# Designing a minibinder against an HTH luxR-type domain-containing protein

The target's sequence: MSVVTAKSTDASTSKGIPNAVPVSGVRRNGAEGRPHRRTFTAHVSPGDLTIAASEPEFAHRFGCTPAEMYGRGIHEFLPTMSLPALRKRFAGLSEGRSDRFTERVIGRDRAGRTFSAELTGISVKGTAGKPVGIVVLLRPDDDTGGTVTVDAEPAVSVRRTLSKLDAQVLEGVASGASTVQLATRLYMSRQGVEYRVGLLLRKFQAPNRPALVARAHGAGLLTVGQWPPRVPPELIA

The starting binder's sequence: DDDDDFDPDEVQEIIKEIERFAKKKGIPLAEAAAKVYKKYKSARHASPKELKKFKFVAFFFAANAPRAENQ

Backbone model:
């Protein structure tokens, strides 16, 4: 078991050496510094287990955009959900009987290709202590996402300009303002607000307001760590 | 990457921090997330790991923002 063979040869097959096991204890920062696994995040509604939001990278791993994932059941992307054991784990989170689980899963992308991953579900509790969401962390066993830049389309589409009005509507949606609150704030009819929100949804290819906000954050259009969120002034026409 | 991987313990700790802040202040989870994120803003020269925490909290905010009527 030489240093090279232990590293690259999957020395796991030639185990003559005590430490040759493909054991997670071999922590290589690697002179390369290149990550081998990434953690991708989505939010799932409790109960019906529909995808309420996904990071661009999460969706990309499945060959999808966040808009294409929104509203679909997580089982459509995880064949492992056909197993009662995994369904019980999610039910436990949804019903508040557990706070977290980690399981091995098989994911399937839109082309039908499968991959293995570690999935962690973490419950999110509302102020009443009731589950209101599930954070899903997906860690594929390999880096098959490549450098395909699914993010590029939203950034290119919206980096040109946002009108002052579109920026104000986006900021309001991002701060959780209702249609009525936005209408009052912006001196518009409620129908006018709905029209502008609809335009933003189409522009960002977002199926709903949470997805719109997530895509805007991912595109750098909303300040992070600031409440209420703001569109950077340099991005306003 | 070794230290850049965002592990479940760290994510859960952040979620619990947001939940506690929301409960203490009587505010929605999304608003709590944005305020907790401000706390991390002071680490502007943050490591890649801290940057990942900022990104997660921003995403958490977006995913938990109050749903306006879909009219």
């Amino acid at each position: 078991m030489s240093v090279v063979t232990a590293k690259s040869t999957d020395a796991s097959t030639s185990k003559g050496i005590p430490n040759a096991v493909p054991v997670s204890g071999v922590r290589r920062n690697g002179a390369e510094g290149r990550p081998h696994r990434r953690t991708f995040t989505a939010h799932v509604s409790p109960g019906d287990l529909t995808i309420a939001a996904s990071e661009p990278e999460f969706a990309h791993r499945f060959g999808c955009t966040p808009a294409e994932m929104y509203g679909r059941g997580i089982h459509e992307f995880l064949p492992t959900m056909s197993l009662p054991a995994l369904r019980k784990r999610f039910a436990g989170l949804s019903e508040g009987r557990s706070d977290r689980f980690t399981e091995r899963v098989i994911g399937r992308d839109r082309a039908g290709r499968t991959f293995s991953a570690e999935l962690t579900g973490i419950s999110v509790k509302g102020t009443a202590g009731k589950p209101v969401g599930i954070v899903v962390l997906l860690r594929p066993d390999d880096d098959t996402g490549g450098t395909v830049t699914v993010d590029a389309e939203p950034a290119v589409s919206v980096r040109r300009t946002l009108s002052k009005l579109d920026a104000q509507v986006l900021e309001g949606v991002a701060s959780g303002a209702s249609t009525v609150q936005l209408a009052t704030r912006l001196y518009m009819s409620r129908q006018g607000v709905e029209y502008r929100v609809g335009l933003l949804l189409r522009k960002f290819q977002a199926p709903n307001r949470p997805a719109l906000v997530a895509r805007a954050h991912g595109a750098g259009l909303l300040t992070v760590g600031q409440w209420p969120p703001r569109v950077p002034p340099e991005l306003i026409a | 990457d070794d230290d850049d991987d965002f592990d479940p313990d760290e994510v859960q700790e952040i979620i619990k921090e947001i939940e506690r802040f929301a409960k203490k202040k009587g505010i929605p989870l999304a608003e709590a997330a944005a305020k907790v994120y401000k706390k991390y803003k002071s680490a502007r020269h943050a490591s890649p790991k801290e940057l990942k925490k900022f990104k997660f909290v921003a995403f958490f905010f977006a995913a938990n923002a109050p749903r306006a009527e879909n009219q």

All structures and binding effects described here come from computation, with none measured in the lab.

## 1. I27K/L29F/E31Q/R67H

Binder I27 grazes target T127, L29 brushes the target around V124, E31 rests against target W227, and R67 has no lasting partner. Is mutating all four a good idea? A bad one: predicted binding drops sharply.

F29 settles against target V124 and H67 grazes P210, but the binder shifts, Q31 lets go of W227, and binder Y37 leaves target G225. These losses may outweigh the gains.

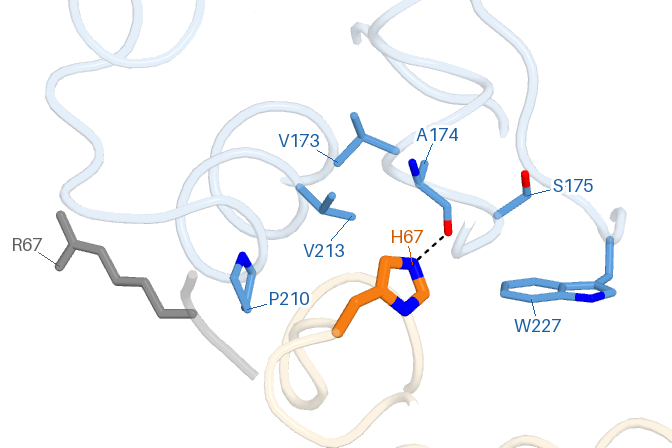
R67H near target P210, V213 and W227, with the old side chain overlaid in gray, the new one in orange and target residues in blue. Each close-up shows one of several predicted models, with close polar atoms joined by dashes; the discussion ignores those that don't recur across predictions.

## 2. D4E/N64V

Binder D4 has no regular contact, and N64 just reaches target H43. Is this pair enhancing, neutral or detrimental? Enhancing, the prediction says, so both mutations carry forward in the best design so far.

The new side chains touch no more than the old ones. The binder shifts, and its D5 gains a hydrogen bond to the backbone of target T39, which may help indirectly.

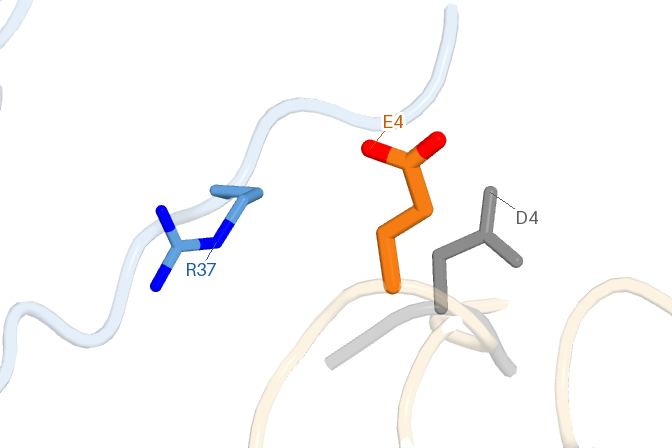
D4E near target R37.

## 3. F6Y/D9T/F54H/F59A

Binder F6 lies against target T39, D9 forms a salt bridge with target R100, and F54 meets target G225. Binder F59 spans target T41–H43 and A53–E55. How does this variant change binding? It severely erodes predicted binding.

No reliable pose emerges. Threonine cannot form the salt bridge and alanine cannot fill the space of F59's ring, so either could contribute.

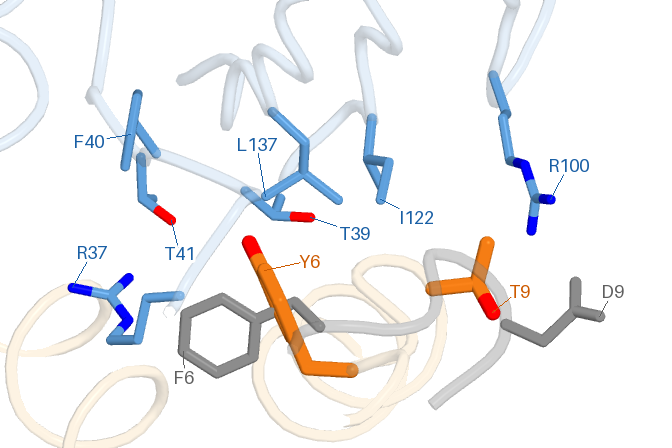
F6Y/D9T laid onto the earlier pose, near target T39, R100 and L137.

## 4. Q12Y/F59I

Binder Q12 hydrogen-bonds to target R100 and touches I122, while F59 covers its broad patch. Does this pair strengthen or weaken the complex? It weakens the modelled complex.

Y12 moves its hydrogen bond to target D99, and I59 leaves the patch, only grazing target H217. A branched side chain is probably a poor substitute for a flat ring here.

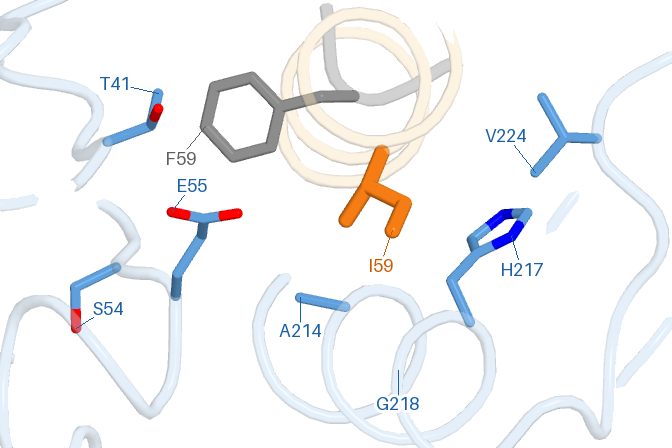
F59I among target T41, S54, E55 and H217.

## 5. E4T/V11F/Q12F/Q71Y

Binder E4 has no stable partner, V11 nestles against target I122 and L137, Q12 bonds to target R100, and Q71 skims target R209 and P210. What is the effect? Negative, as predicted.

The rings find partners on the target: F11 meets T41, F12 meets D99, and Y71 meets V132. But the R100 hydrogen bond goes, and binder I15, F56 and F60 lose contacts with target V124 or V135. Extra bulk may displace existing packing.

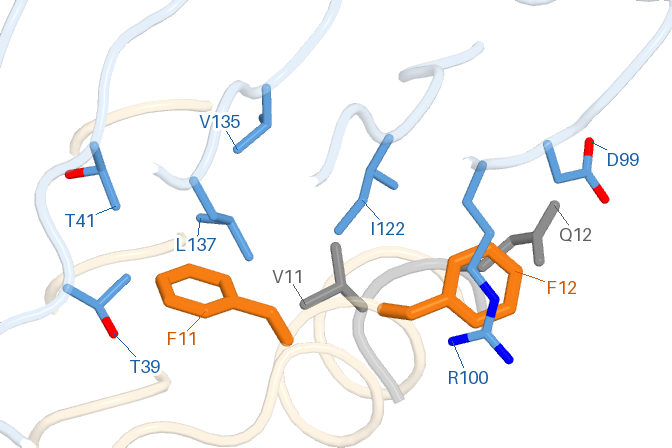
V11F/Q12F beside target T41, R100, I122 and L137.

## 6. A58G/A63R

Binder A58 brushes target V224, and A63 sits against target H43. Good idea or bad idea? Bad; computed binding falls.

Neither replacement keeps a contact, and binder A62 leaves target H217. Glycine may loosen the third helix, while arginine may be too large for alanine's spot.

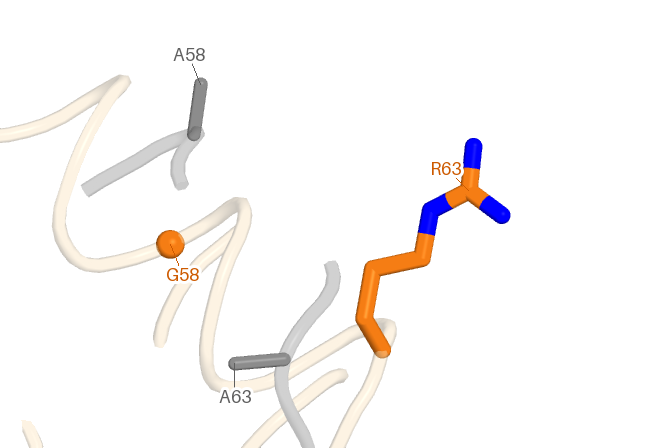
A58G/A63R, with no target residue close enough to draw.

## 7. D9E/E19P

Binder D9 pairs with target R100, and E19 leans on target K125 and hydrogen-bonds to its backbone. How should we classify this variant? It is predicted to be strongly detrimental.

E9 preserves the salt bridge, but P19 loses the hydrogen bond. Proline also disrupts helices, making it the likelier culprit.

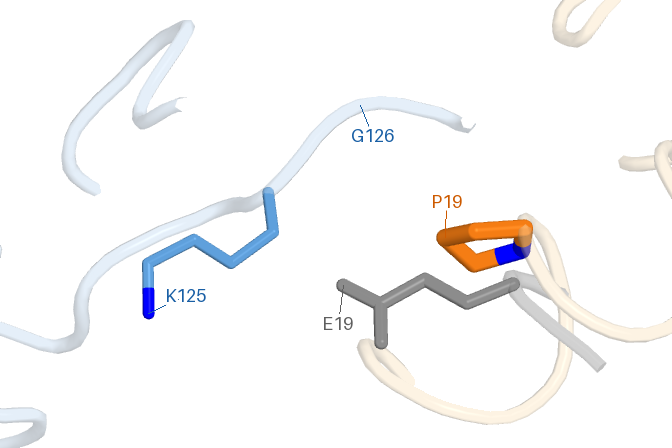
E19P beside target K125 and G126.

## 8. F59M/F60Y/E69F/Q71E

Binder F59 occupies its usual patch, F60 lies on target V124 and V135, E69 touches target P210, and Q71 passes lightly by it. What happens to binding? Predicted binding erodes.

Y60 adds target H43 and E71 reaches V132, but F69 finds no partner and M59 retains only T41. Flexible methionine seems unable to match the ring's coverage.

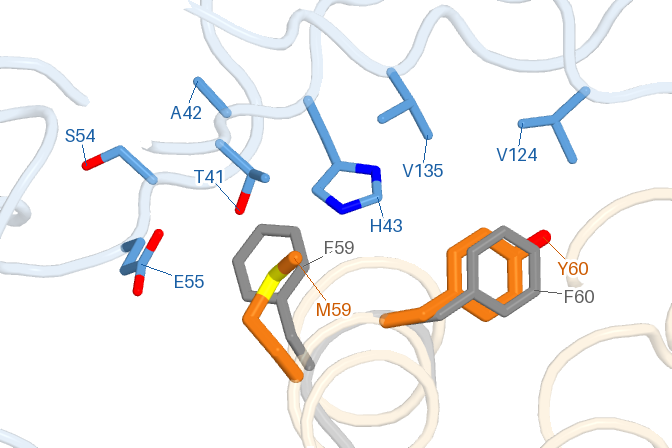
F59M/F60Y near target T41, H43, V124 and V135.

## 9. A62L/A63E

Binder A62 and A63 sit against target H217 and H43, respectively. Stronger or weaker with these mutations? The predicted complex is much weaker.

L62 has no lasting contact, E63 takes over target H217, and binder F59 slips off target S54 and E55. Larger side chains probably keep this helix from seating closely.

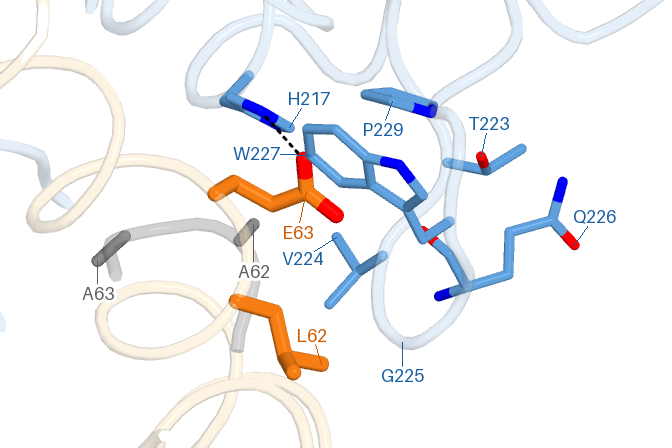
A62L/A63E near target H217, V224 and W227.

## 10. P8Y/V11D

Binder P8 rests on target T120 and L137, and V11 on target I122 and L137. What is the effect? Very negative in the prediction.

The binder has no dependable pose. Putting a charge against a greasy surface is likely costly, and tyrosine may add crowding.

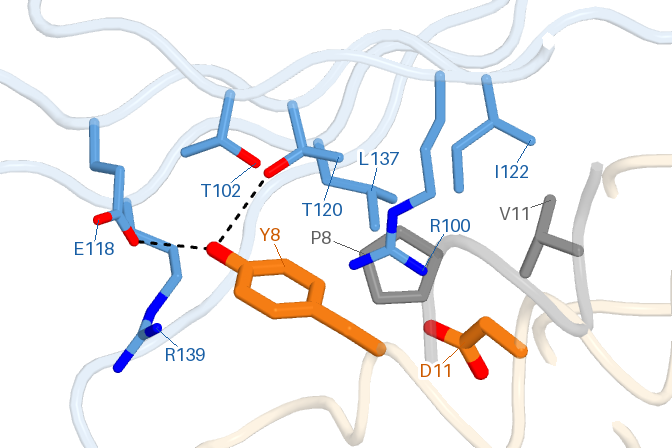
P8Y/V11D near target T120, I122 and L137.

## 11. E19L/F59V

Binder E19 bonds to the backbone of target K125, and F59 reaches across target T41–H43 and A53–E55. Is this pair a good idea? No, expected binding plunges.

L19 still touches target K125, but its side chain cannot hydrogen-bond. V59 only brushes target A214. Hydrophobicity alone appears insufficient at these positions.

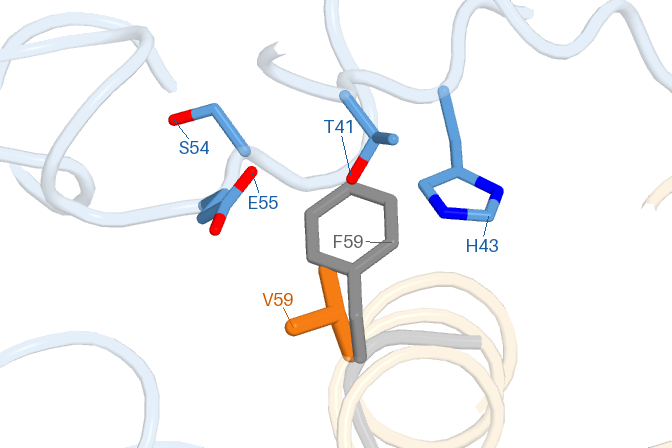
F59V near target T41, H43, S54 and E55.

## 12. D2W/F6L/V11D/F59W

Binder D2 has no regular partner, F6 touches target T39, V11 meets target I122 and L137, and F59 fills its patch. Enhancing, neutral or detrimental? Highly detrimental to computed binding.

No trustworthy pose results. Tryptophan may be too large, but V11D also appeared in variant 10, so the ring cannot be judged separately.

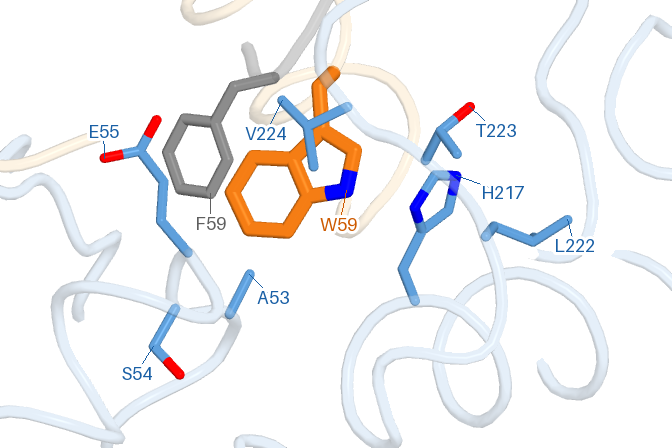
F59W laid onto the earlier pose, near target A53, E55 and H217.

## 13. E10D/R44N/K49R/F61L

Binder E10, R44 and K49 make no consistent contacts, while F61 leans on target W227. How does binding change? Predicted binding gets a boost, and all four mutations carry forward in the best design so far.

As the binder shifts, L61 tucks against target P210, A211 and A214, and N44 picks up W227. Binder A34 and Y37 gain target P210 and V213, respectively, although binder D5 loses its polar bonds. Leucine plausibly suits this nonpolar helical surface, but no variant isolates its contribution.

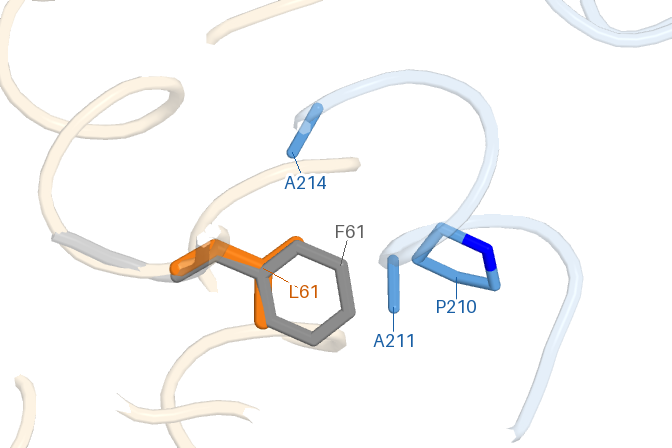
F61L against target P210, A211 and A214.

## 14. D7E/I15Y/Y37F/L51E

Binder D7 skims target R139, I15 fits against target I122, V124 and V135, Y37 covers target P210 and V213, and L51 meets target G225. Does this set strengthen or weaken the complex? It greatly weakens the predicted complex.

The pose becomes uncertain. Tyrosine may overfill the space at position 15, and glutamate puts a charge where leucine made a nonpolar contact.

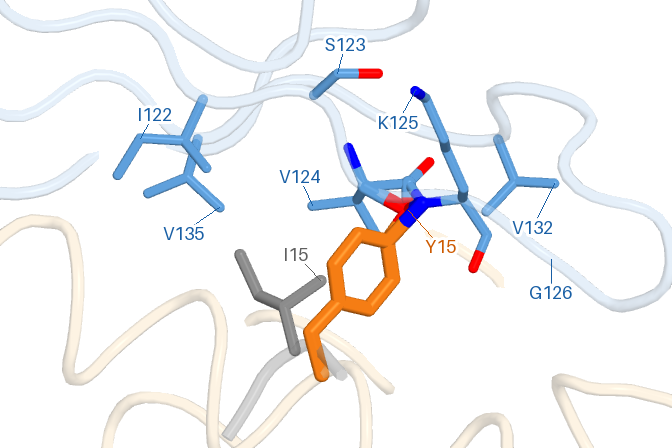
I15Y among target I122, V124 and V135.

## 15. H45K/V57L

Binder H45 lies against target W227, and V57 has no persistent contact. The effect? Negative, by prediction.

Neither new residue holds on to the target, and binder A34 and L61 lose target P210 and A211, respectively. Histidine's ring may suit tryptophan better than a mobile lysine does.

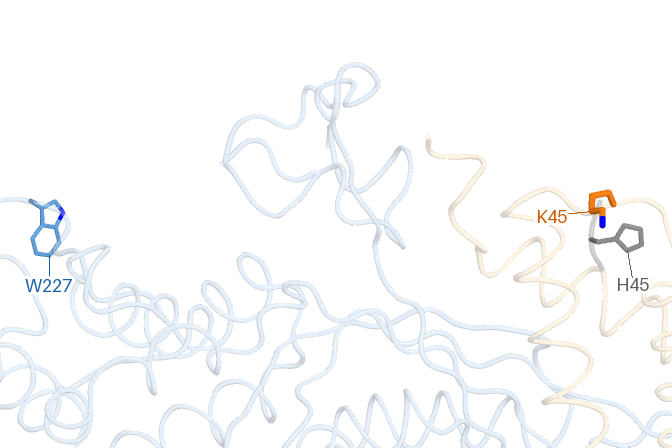
H45K beside target W227.

## 16. V11I/F59K

Binder V11 touches target I122 and L137, and F59 still spans its patch. Good idea or bad? Bad; modelled binding drops steeply.

The binder adopts a different pose. I11 keeps both partners, while K59 abandons the patch for target H217, which points to the lost ring as the likelier cause.

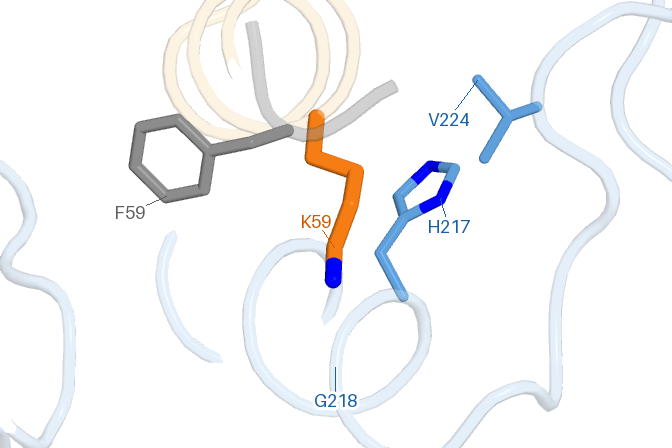
F59K near target H217, G218 and V224.

## 17. V11A/F56Y/L61A/E69M

Binder V11 contacts target I122 and L137, F56 target T41 and V135, and L61 target P210, A211 and A214. Binder E69 grazes target Q205. How does this variant classify? Detrimental to predicted affinity.

A11 keeps only target L137, Y56 barely reaches its partners, and A61 and M69 have none. Alanine is probably too short at positions 11 and 61.

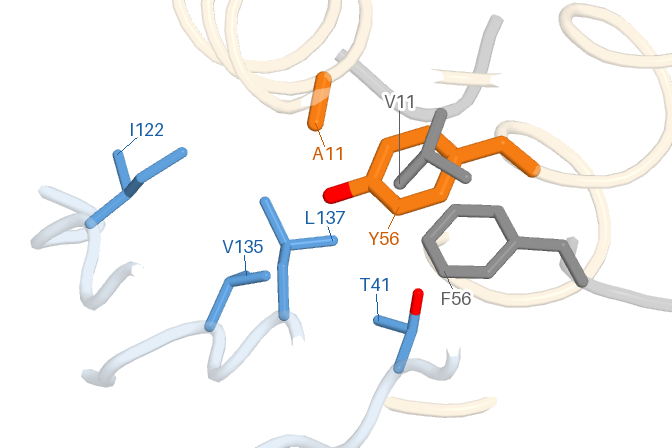
V11A/F56Y near target T41, I122, V135 and L137.

## What this target wants

The best design overall is variant 13, carrying D4E/E10D/R44N/K49R/F61L/N64V. It has a confidently modelled interface and is predicted to bind far better than the start.

Its sequence: DDDEDFDPDDVQEIIKEIERFAKKKGIPLAEAAAKVYKKYKSANHASPRELKKFKFVAFFLAAVAPRAENQ

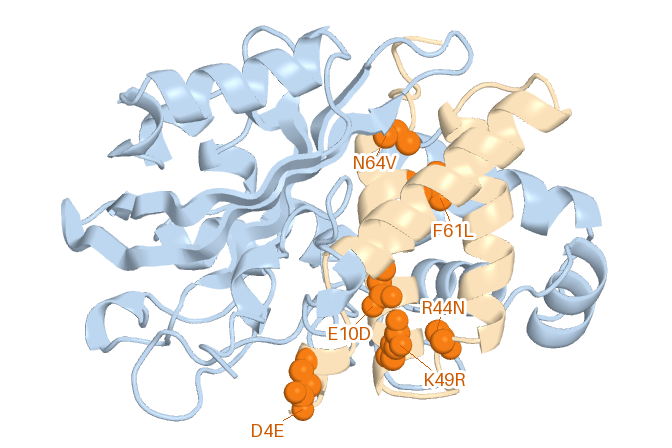
The final complex, with the target pale blue, the binder pale orange and mutated side chains as orange spheres.

Mutations always came in groups, so preferences at single positions are inferences. On the binder's first helix, the predictions favor compact nonpolar residues at P8, V11 and I15, facing target T120, I122, V124, V135 and L137. Polar partners sit alongside: an acid at 9 and glutamine at 12 for target R100, and glutamate at 19 for the backbone of target K125.

On the third helix, they favor phenylalanine at 59 most consistently, since every variant replacing it fares worse. Binder F56 and F60 cover target V135 and its neighbors, and small alanines at 62 and 63 allow a close approach. Binder L61, A34 and Y37 gather around target P210, while binder N44 and H45 meet target W227.

The predictions argue against charge at binder position 11, extra bulk at 11, 15, 62 or 63, proline or glycine within the helices, and new contacts that come at the expense of F59's patch.